# Antibody swaps against a Leptospira wolbachii nucleotidyltransferase domain protein

Target, a nucleotidyltransferase domain protein from Leptospira wolbachii: MAGLFFFQNRDVLKMIQNEIKEKLRQIAKSHEKDGLEIIGYFGSFATNSENNKSDLDVLFRTTKIAADKYPGWKIFNLYEEVRKELEEEFKLKVDLADIDALTEIGKKYIIPSVVYV

Starting antibody Fv, numbered sequentially along each chain: VH: DVQLQESGPSLVKPSQTLSLTCSVTGDFSTFTYWSWIRKFPGNRLEYMGYVNAKDYTHYNPSLKSRISITRDTSKNQYYLDLNSVTTEDTATYYCANGPLEYWGQGTLVTVSA VL: DIVLTQSPATLSVTPGNSVSLSCRASQSVDTYLHWYQQKSHESPRLLIKAASTRLSGIPSRFSGSGSGTDFTLSINSVETEDFGMYFCQQSETYPLTFGGGTKLEIK

The two are predicted to dock like this:
């Protein structure tokens, strides 16, 4: 997704956001069996304030499938697998945030800015 | 840091329900679920189960339908109910976070007539 | 259930010497094997997670190794504060299970 800054027209930005959503949906689909759901993205890409060093911030949640399949520390192997797949797909650094692990401050600033998939 | 503390009766009669409370204070880690573990005389540890922020539960099959783990979100409290206890349920009961990184201090519960 | 077998049951050692504690799983737990210390009248304390990752604040004389079914906790130059019970615990699958423990005691 390098070069988003060359597309400052509102219609073009909408097209790029749809590409981000579609790629997120494809990766989320492949992990339904693991119980990981992608809610959307937030941060600079969601507010169209990204630069060439911006991370893609992805909001996710886990289901009972994940809770049962990945006890304790094992769940972080799933998170790392998904993060690496997203980084390969988008060719940029990706940060994952679990909606259920957000602090109250995190909820206040993250939830309103989410672009939902 | 997270602090956990167990509370409840230290003596329970056979056939009754053992009920314990875990009170959690401080900042949580990235884990949003809580577990109960017990330690029998003779140093045997048994994982009992968990409850998470979405009220998903998992119970050790060894406890069958005798166990219930619930929570009260308004109080940051987590509850263990173990039905129909026998003297074999005498143990020190611990609550802990999901990956068993932070433990309460434990409470000894004796089941005796 | 995954059975974890710890050996020896009791290990007597003179302070300053090094020891190794064994944990063997009845089936592979990959690296999801964790080590705890429990002293008298205290709660278990996590020492090593994921076979070899030492937690913050744990002295460097503690180290863990292994994968699959065979795991080792090593204590180089045992100190008097190290005596107590040591448990391994697996989180490959539920129910989480613990080993029977190794008692480390002064010789």
């Amino acid at each position: 997704m390098a070069g988003l800054f060359f597309f400052q027209n509102r219609d073009v930005l909408k097209m790029i956001q749809n590409e981000i959503k579609e790629k997120l949906r494809q990766i989320a689909k492949s992990h339904e069996k693991d119980g990981l759901e992608i809610i959307g993205y937030f941060g600079s890409f969601a507010t169209n304030s990204e630069n060439n060093k911006s991370d893609l911030d992805v909001l996710f949640r886990t289901t009972k499938i994940a809770a049962d399949k990945y006890p304790g520390w094992k769940i972080f192997n799933l998170y790392e697998e998904v993060r690496k797949e997203l980084e390969e797909e988008f060719k940029l650094k990706v940060d994952l945030a679990d909606i259920d692990a957000l602090t109250e401050i995190g909820k206040k600033y993250i939830i309103p800015s989410v672009v939902y998939v | 840091d997270v602090q956990l503390q167990e509370s409840g009766p230290s003596l329970v009669k056979p056939s009754q329900t053992l009920s314990l409370t875990c009170s959690v204070t401080g900042d949580f880690s990235t884990f949003t679920y809580w577990s109960w573990i017990r330690k029998f005389p003779g140093n045997r540890l048994e994982y009992m189960g968990y409850v998470n922020a979405k009220d998903y539960t998992h119970y050790n099959p060894s406890l069958k339908s005798r166990i219930s783990i619930t929570r009260d979100t308004s109080k940051n409290q987590y509850y263990l109910d173990l039905n129909s206890v026998t003297t074999e349920d005498t143990a020190t009961y611990y609550c802990a976070n999901g990956p068993l990184e932070y433990w309460g201090q434990g409470t000894l519960v004796t089941v005796s007539a | 259930d995954i059975v974890l077998t710890q050996s020896p049951a009791t290990l007597s050692v003179t302070p300053g010497n090094s020891v190794s504690l064994s944990c063997r799983a009845s089936q592979s737990v990959d690296t999801y094997l964790h080590w705890y210390q429990q002293k008298s009248h205290e709660s278990p304390r996590l020492l090593i997670k994921a076979a070899s990752t030492r937690l913050s604040g744990i002295p460097s004389r503690f180290s863990g190794s292994g994968s699959g079914t065979d795991f080792t906790l090593s204590i180089n130059s045992v100190e008097t504060e190290d005596f107590g019970m040591y448990f391994c615990q697996q989180s490959e699958t539920y129910p989480l299970t613990f080993g029977g423990g190794t008692k480390l005691e002064i010789k």

All structures and binding effects here are computed rather than measured, and may be mistaken.

## Round 1: arginine in place of VH Tyr33

Problem: Is this variant predicted to bind worse than the starting design?

Solution: No, better, and it becomes the best design so far. VH Tyr33 hydrogen-bonds to the backbone of target Gly72. Arginine instead bonds to the backbone at target Ala66 and Tyr70 and rests against Ile75. Its long reach and multiple donors probably suit these backbone carbonyls, though neighbouring contacts also rearrange.

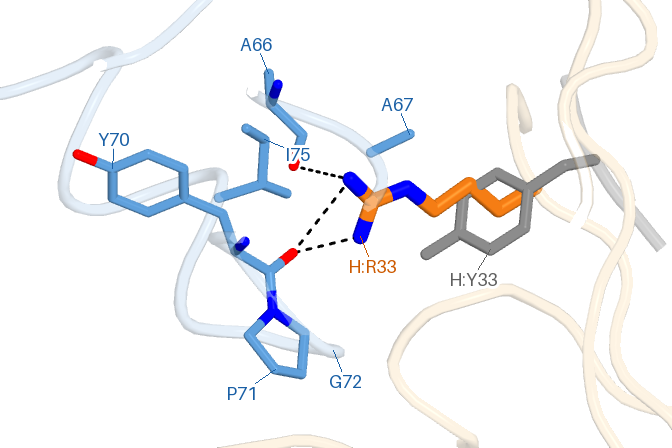
Arginine (orange) in place of VH Tyr33 (gray), with target residues in blue, including Ala66, Tyr70, Gly72 and Ile75. These views use one predicted model apiece and draw its polar contacts as dashes; a bond that most other predictions lack is treated as absent in the text.

## Round 2: leucine in place of VL Glu92

Problem: With this swap, how would the binder fare against the best design so far?

Solution: Likely far worse. VL Glu92 holds target Lys74 through a salt bridge and a backbone hydrogen bond. Leucine has no charge to offer, which may explain why the variant finds no reliable binding pose.

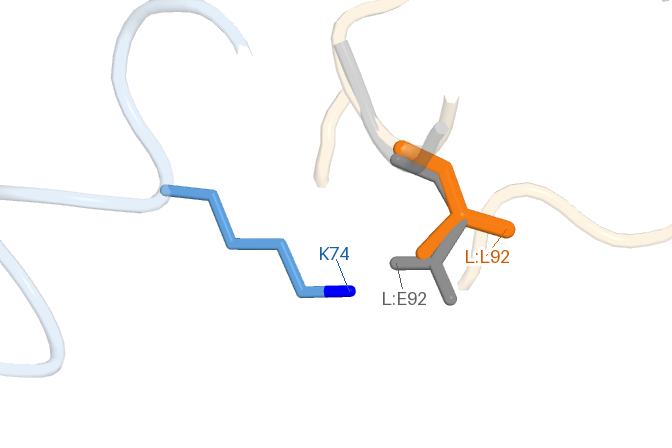
Leucine in place of VL Glu92, with target Lys74.

## Round 3: histidine in place of VL Tyr32, alanine in place of VL Ser91

Problem: Would this pair be expected to mature affinity?

Solution: No, predicted affinity erodes sharply. VL Tyr32 lies against target Lys74 and Asn77, hydrogen-bonding to the latter, while VL Ser91 touches target Pro71. The variant has no dependable pose, and neither swap can be blamed alone.

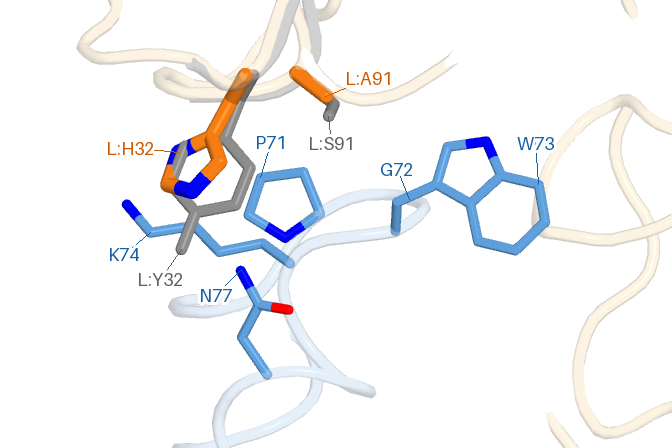
Histidine in place of VL Tyr32 and alanine in place of VL Ser91, laid onto the earlier pose near target Pro71, Lys74 and Asn77.

## Round 4: isoleucine in place of VL Glu92

Problem: A colleague expects this variant to bind more poorly than the best design so far. Do the predictions agree?

Solution: Yes, by a wide margin. As with leucine, no convincing pose emerges. A second hydrophobic side chain failing here suggests that the salt bridge to target Lys74 matters.

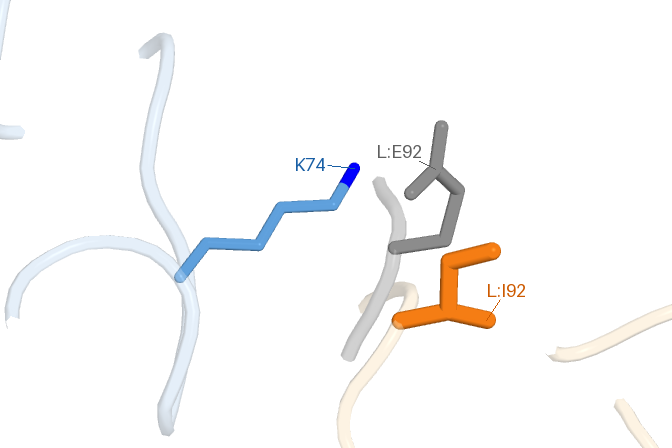
Isoleucine in place of VL Glu92, with target Lys74.

## Round 5: arginine in place of VH Lys54, glutamate in place of VH Pro99

Problem: Does this pair weaken or strengthen the modelled grip?

Solution: It strengthens it, and both swaps carry forward. VH Lys54 forms a salt bridge with target Asp100. Arginine keeps only packing there, but hydrogen-bonds to the target's Thr62 backbone and leans on Arg61 despite their like charges.

VH Glu99 keeps proline's backbone bond to target Trp73 and its packing on Trp73 and Phe76. It gives up target Gly72, which VH Arg33 now touches and bonds to. Neither swap can be credited separately.

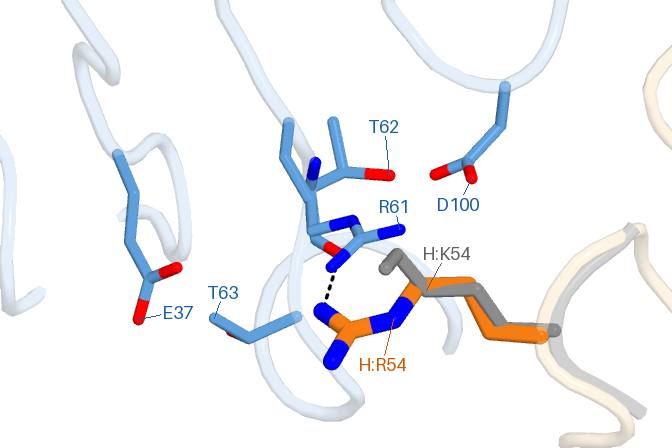
Arginine in place of VH Lys54, with target Arg61, Thr62 and Asp100.

## Round 6: tyrosine in place of VH Asn52

Problem: Is this variant predicted to bind worse than the best design so far?

Solution: Yes, worse. VH Asn52 only grazes target Ala67. Tyrosine packs against target Ala67 and Thr62 and adds hydrogen bonds to Thr62. However, VH Arg33 stops packing on target Gly72, so the ring may be disturbing a useful neighbour.

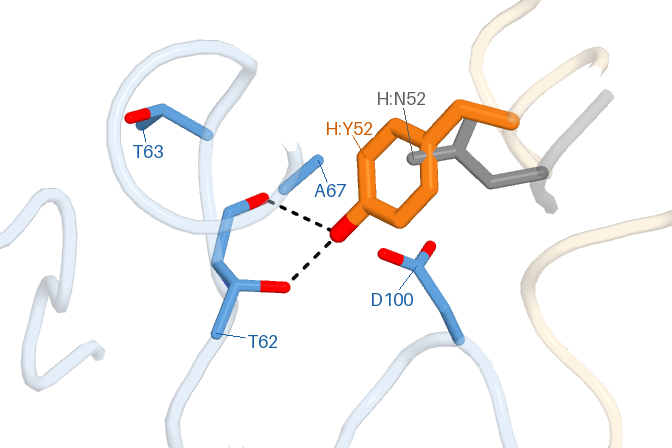
Tyrosine in place of VH Asn52, with target Thr62 and Ala67.

## Round 7: lysine in place of VL Tyr94

Problem: How would a binder carrying this swap compare with the best design so far?

Solution: It would likely fare much worse. VL Tyr94 rests on target Pro71. Lysine keeps that contact and adds a salt bridge to target Asp68, while VL Leu96 replaces VL Ser91 against the proline. Aromatic rings stack well on proline, and the new charge pair may not repay losing one.

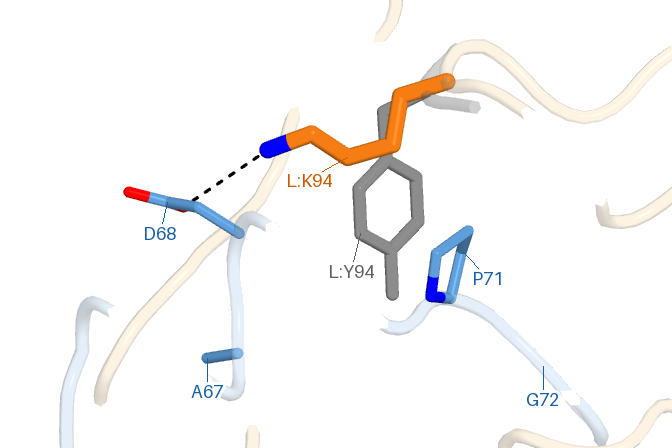
Lysine in place of VL Tyr94, with target Asp68 and Pro71.

## Round 8: histidine in place of VL Tyr94

Problem: Would this count as an affinity-maturing swap?

Solution: No, predicted affinity stays about flat, and tyrosine remains. Histidine keeps the contact with target Pro71, adds Asp68 and hydrogen-bonds to the Ala67 backbone. VL Leu96 again takes over from VL Ser91, so the ring itself probably separates this result from lysine's.

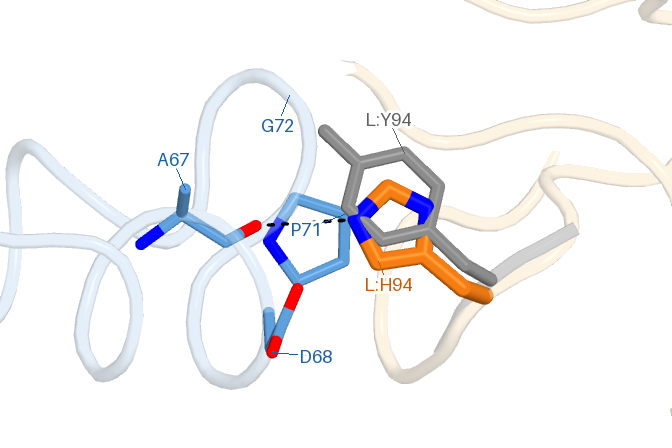
Histidine in place of VL Tyr94, with target Ala67, Asp68 and Pro71.

## Round 9: tryptophan in place of VL Ser91

Problem: Is a colleague right to expect poorer binding than with the best design so far?

Solution: Yes, far poorer in the prediction. Tryptophan trades serine's contact with target Pro71 for Trp73 and Lys74, and VL His34 gains a hydrogen bond to target Trp73. The bulky ring may fit badly against this stretch, despite the added contacts.

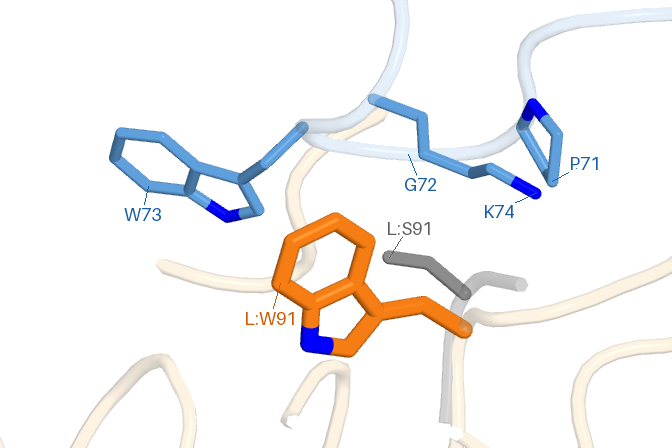
Tryptophan in place of VL Ser91, with target Pro71, Trp73 and Lys74.

## Round 10: tryptophan in place of VH Ser29, serine in place of VL His34

Problem: Do these swaps loosen or tighten the predicted grip?

Solution: They loosen it greatly. VH Ser29 just brushes target Ala101 and Thr103, whereas VH Trp29 bonds to Thr103 through its backbone and spreads over target Ile105, Gly106, Tyr109 and Ile110. VL His34 packs against target Trp73, but serine makes no lasting contact. The pose shifts, and either swap could be responsible.

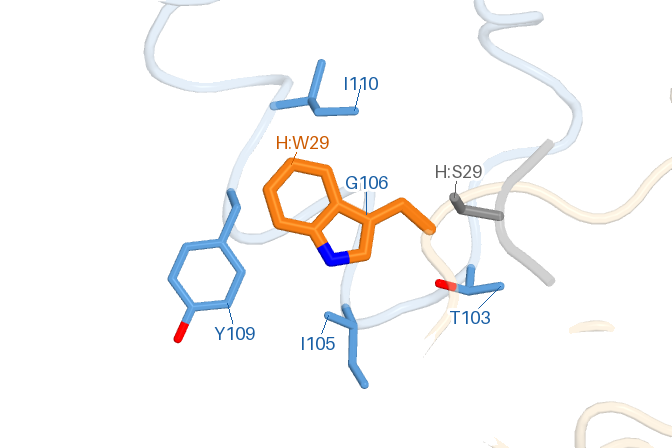
Tryptophan in place of VH Ser29, with the old binder laid onto the new pose near target Thr103, Ile105, Tyr109 and Ile110.

## Round 11: phenylalanine in place of VL Tyr32

Problem: Is this variant worse at binding than the best design so far?

Solution: No, they are predicted to be comparable, and tyrosine stays. Phenylalanine loses the hydrogen bond to target Asn77 but still covers Lys74 and Asn77. The hydroxyl therefore seems dispensable.

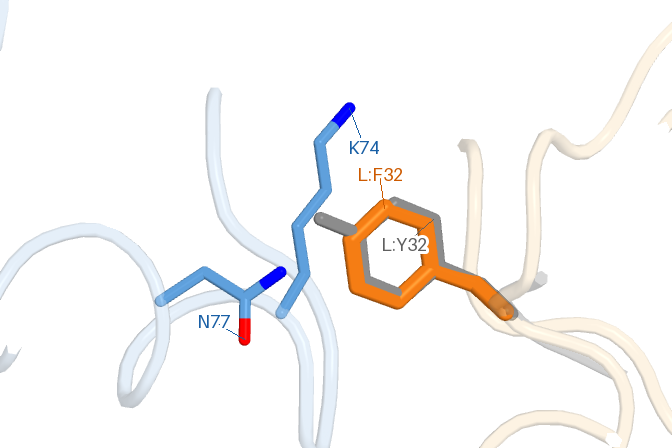
Phenylalanine in place of VL Tyr32, with target Lys74 and Asn77.

## Round 12: glutamine in place of VH Gly98

Problem: How would this variant fare beside the best design so far?

Solution: Likely far worse. VH Gly98 hardly reaches target Gly72. Glutamine packs there and bonds to its backbone, while VH Arg33 loses both of those same contacts. Glycine may be valuable for leaving the arginine room, or for letting its own loop bend.

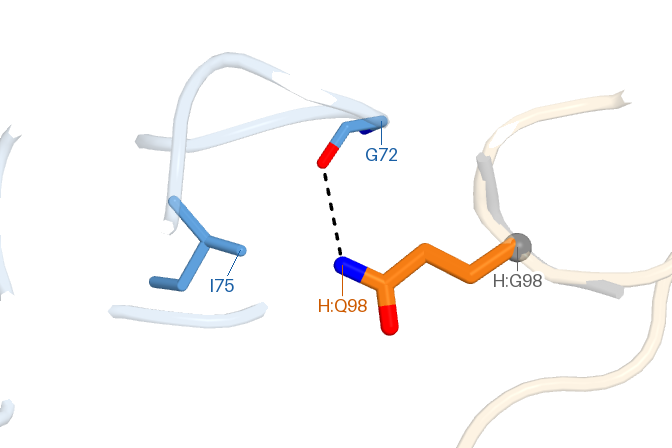
Glutamine in place of VH Gly98, with target Gly72 and Ile75.

## Round 13: aspartate in place of VL Ser91

Problem: Would this swap be expected to mature affinity?

Solution: Yes, predicted affinity improves, making this the best design so far. Aspartate keeps serine's contact with target Pro71, adds Gly72 and hydrogen-bonds to the Trp73 backbone. VL Leu96 also settles against the proline. A compact carboxylate can accept a bond from a backbone amide at the start of a helix, plausibly fitting where tryptophan's bulk does not.

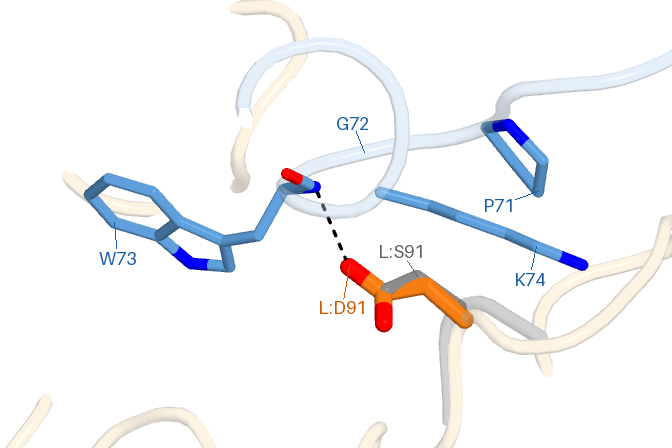
Aspartate in place of VL Ser91, with target Pro71, Gly72 and Trp73.

## Round 14: tyrosine in place of VH Arg54, tryptophan in place of VL Glu92

Problem: A colleague thinks this pair binds more poorly than the best design so far. Is that so?

Solution: Yes, predicted binding is much poorer. VH Tyr54 hydrogen-bonds to target Asp100 but drops arginine's contacts with target Arg61 and Thr62. VL Trp92 lies against target Lys74 and keeps the backbone bond, but not the salt bridge. That loss echoes rounds 2 and 4, although the VH swap may contribute too.

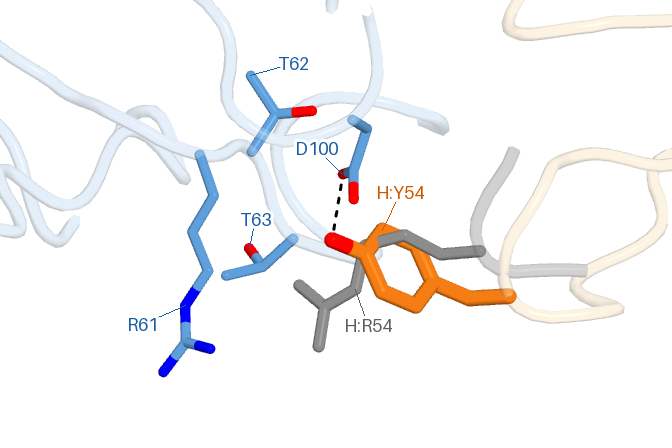
Tyrosine in place of VH Arg54, with target Arg61, Thr62 and Asp100.

## Round 15: phenylalanine in place of VH Tyr56

Problem: Does this swap weaken or strengthen the computed grip?

Solution: Neither, it is essentially unchanged, and tyrosine is kept. Both rings sit against target Thr63, Lys64 and Ala67, so the hydroxyl appears to add little.

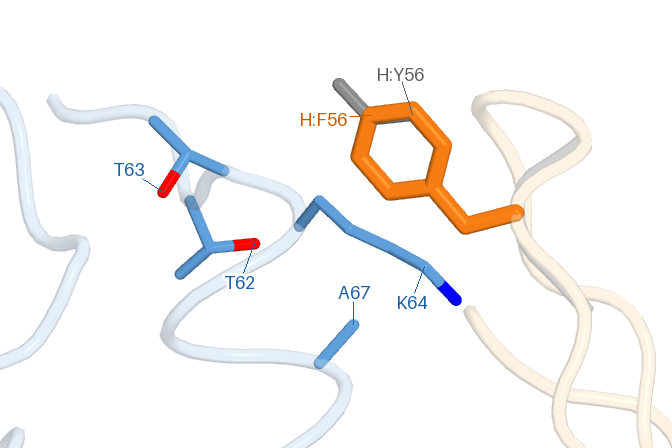
Phenylalanine in place of VH Tyr56, with target Thr63, Lys64 and Ala67.

## The best design overall

The round 13 design carries VH Arg33, VH Arg54, VH Glu99 and VL Asp91. It is predicted to bind far better than the start, with a confidently modelled interface.

Its sequence: VH: DVQLQESGPSLVKPSQTLSLTCSVTGDFSTFTRWSWIRKFPGNRLEYMGYVNARDYTHYNPSLKSRISITRDTSKNQYYLDLNSVTTEDTATYYCANGELEYWGQGTLVTVSA VL: DIVLTQSPATLSVTPGNSVSLSCRASQSVDTYLHWYQQKSHESPRLLIKAASTRLSGIPSRFSGSGSGTDFTLSINSVETEDFGMYFCQQDETYPLTFGGGTKLEIK

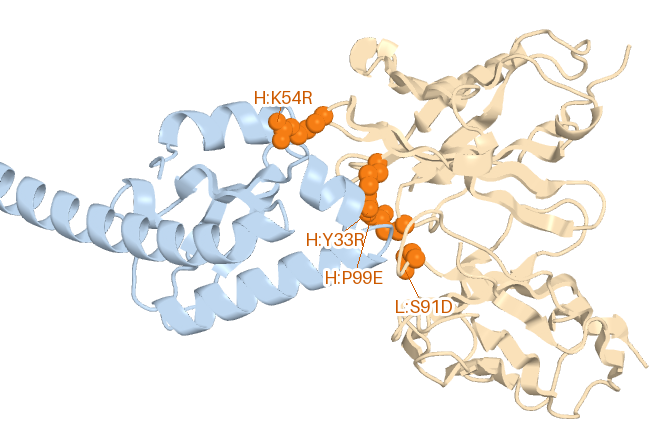
The final complex, with the target pale blue, the binder pale orange and side chains that differ from the start as orange spheres.

## What this target wants

The predictions favor a binder centred on target Pro71 through Lys74. Along its backbone, they favor a long hydrogen-bond donor, VH Arg33, and a compact acceptor, VL Asp91. Target Lys74 appears to need the negative charge of VL Glu92, and target Pro71 a ring at VL 94, either tyrosine or histidine.

Target Trp73 is surrounded by VH Glu99 and Glu101 and by VL His34, Leu46 and Lys49. VH Arg54 reaches toward target Thr62 and Asp100, but it and VH Glu99 are supported only as a pair. At VL 32 and VH 56, tyrosine and phenylalanine serve about equally.

The predictions disfavor hydrophobic residues at VL 92, lysine at VL 94, and added bulk such as tryptophan at VL 91, tyrosine at VH 52 or glutamine at VH 98. New contacts are a poor guide when they displace those already holding the target.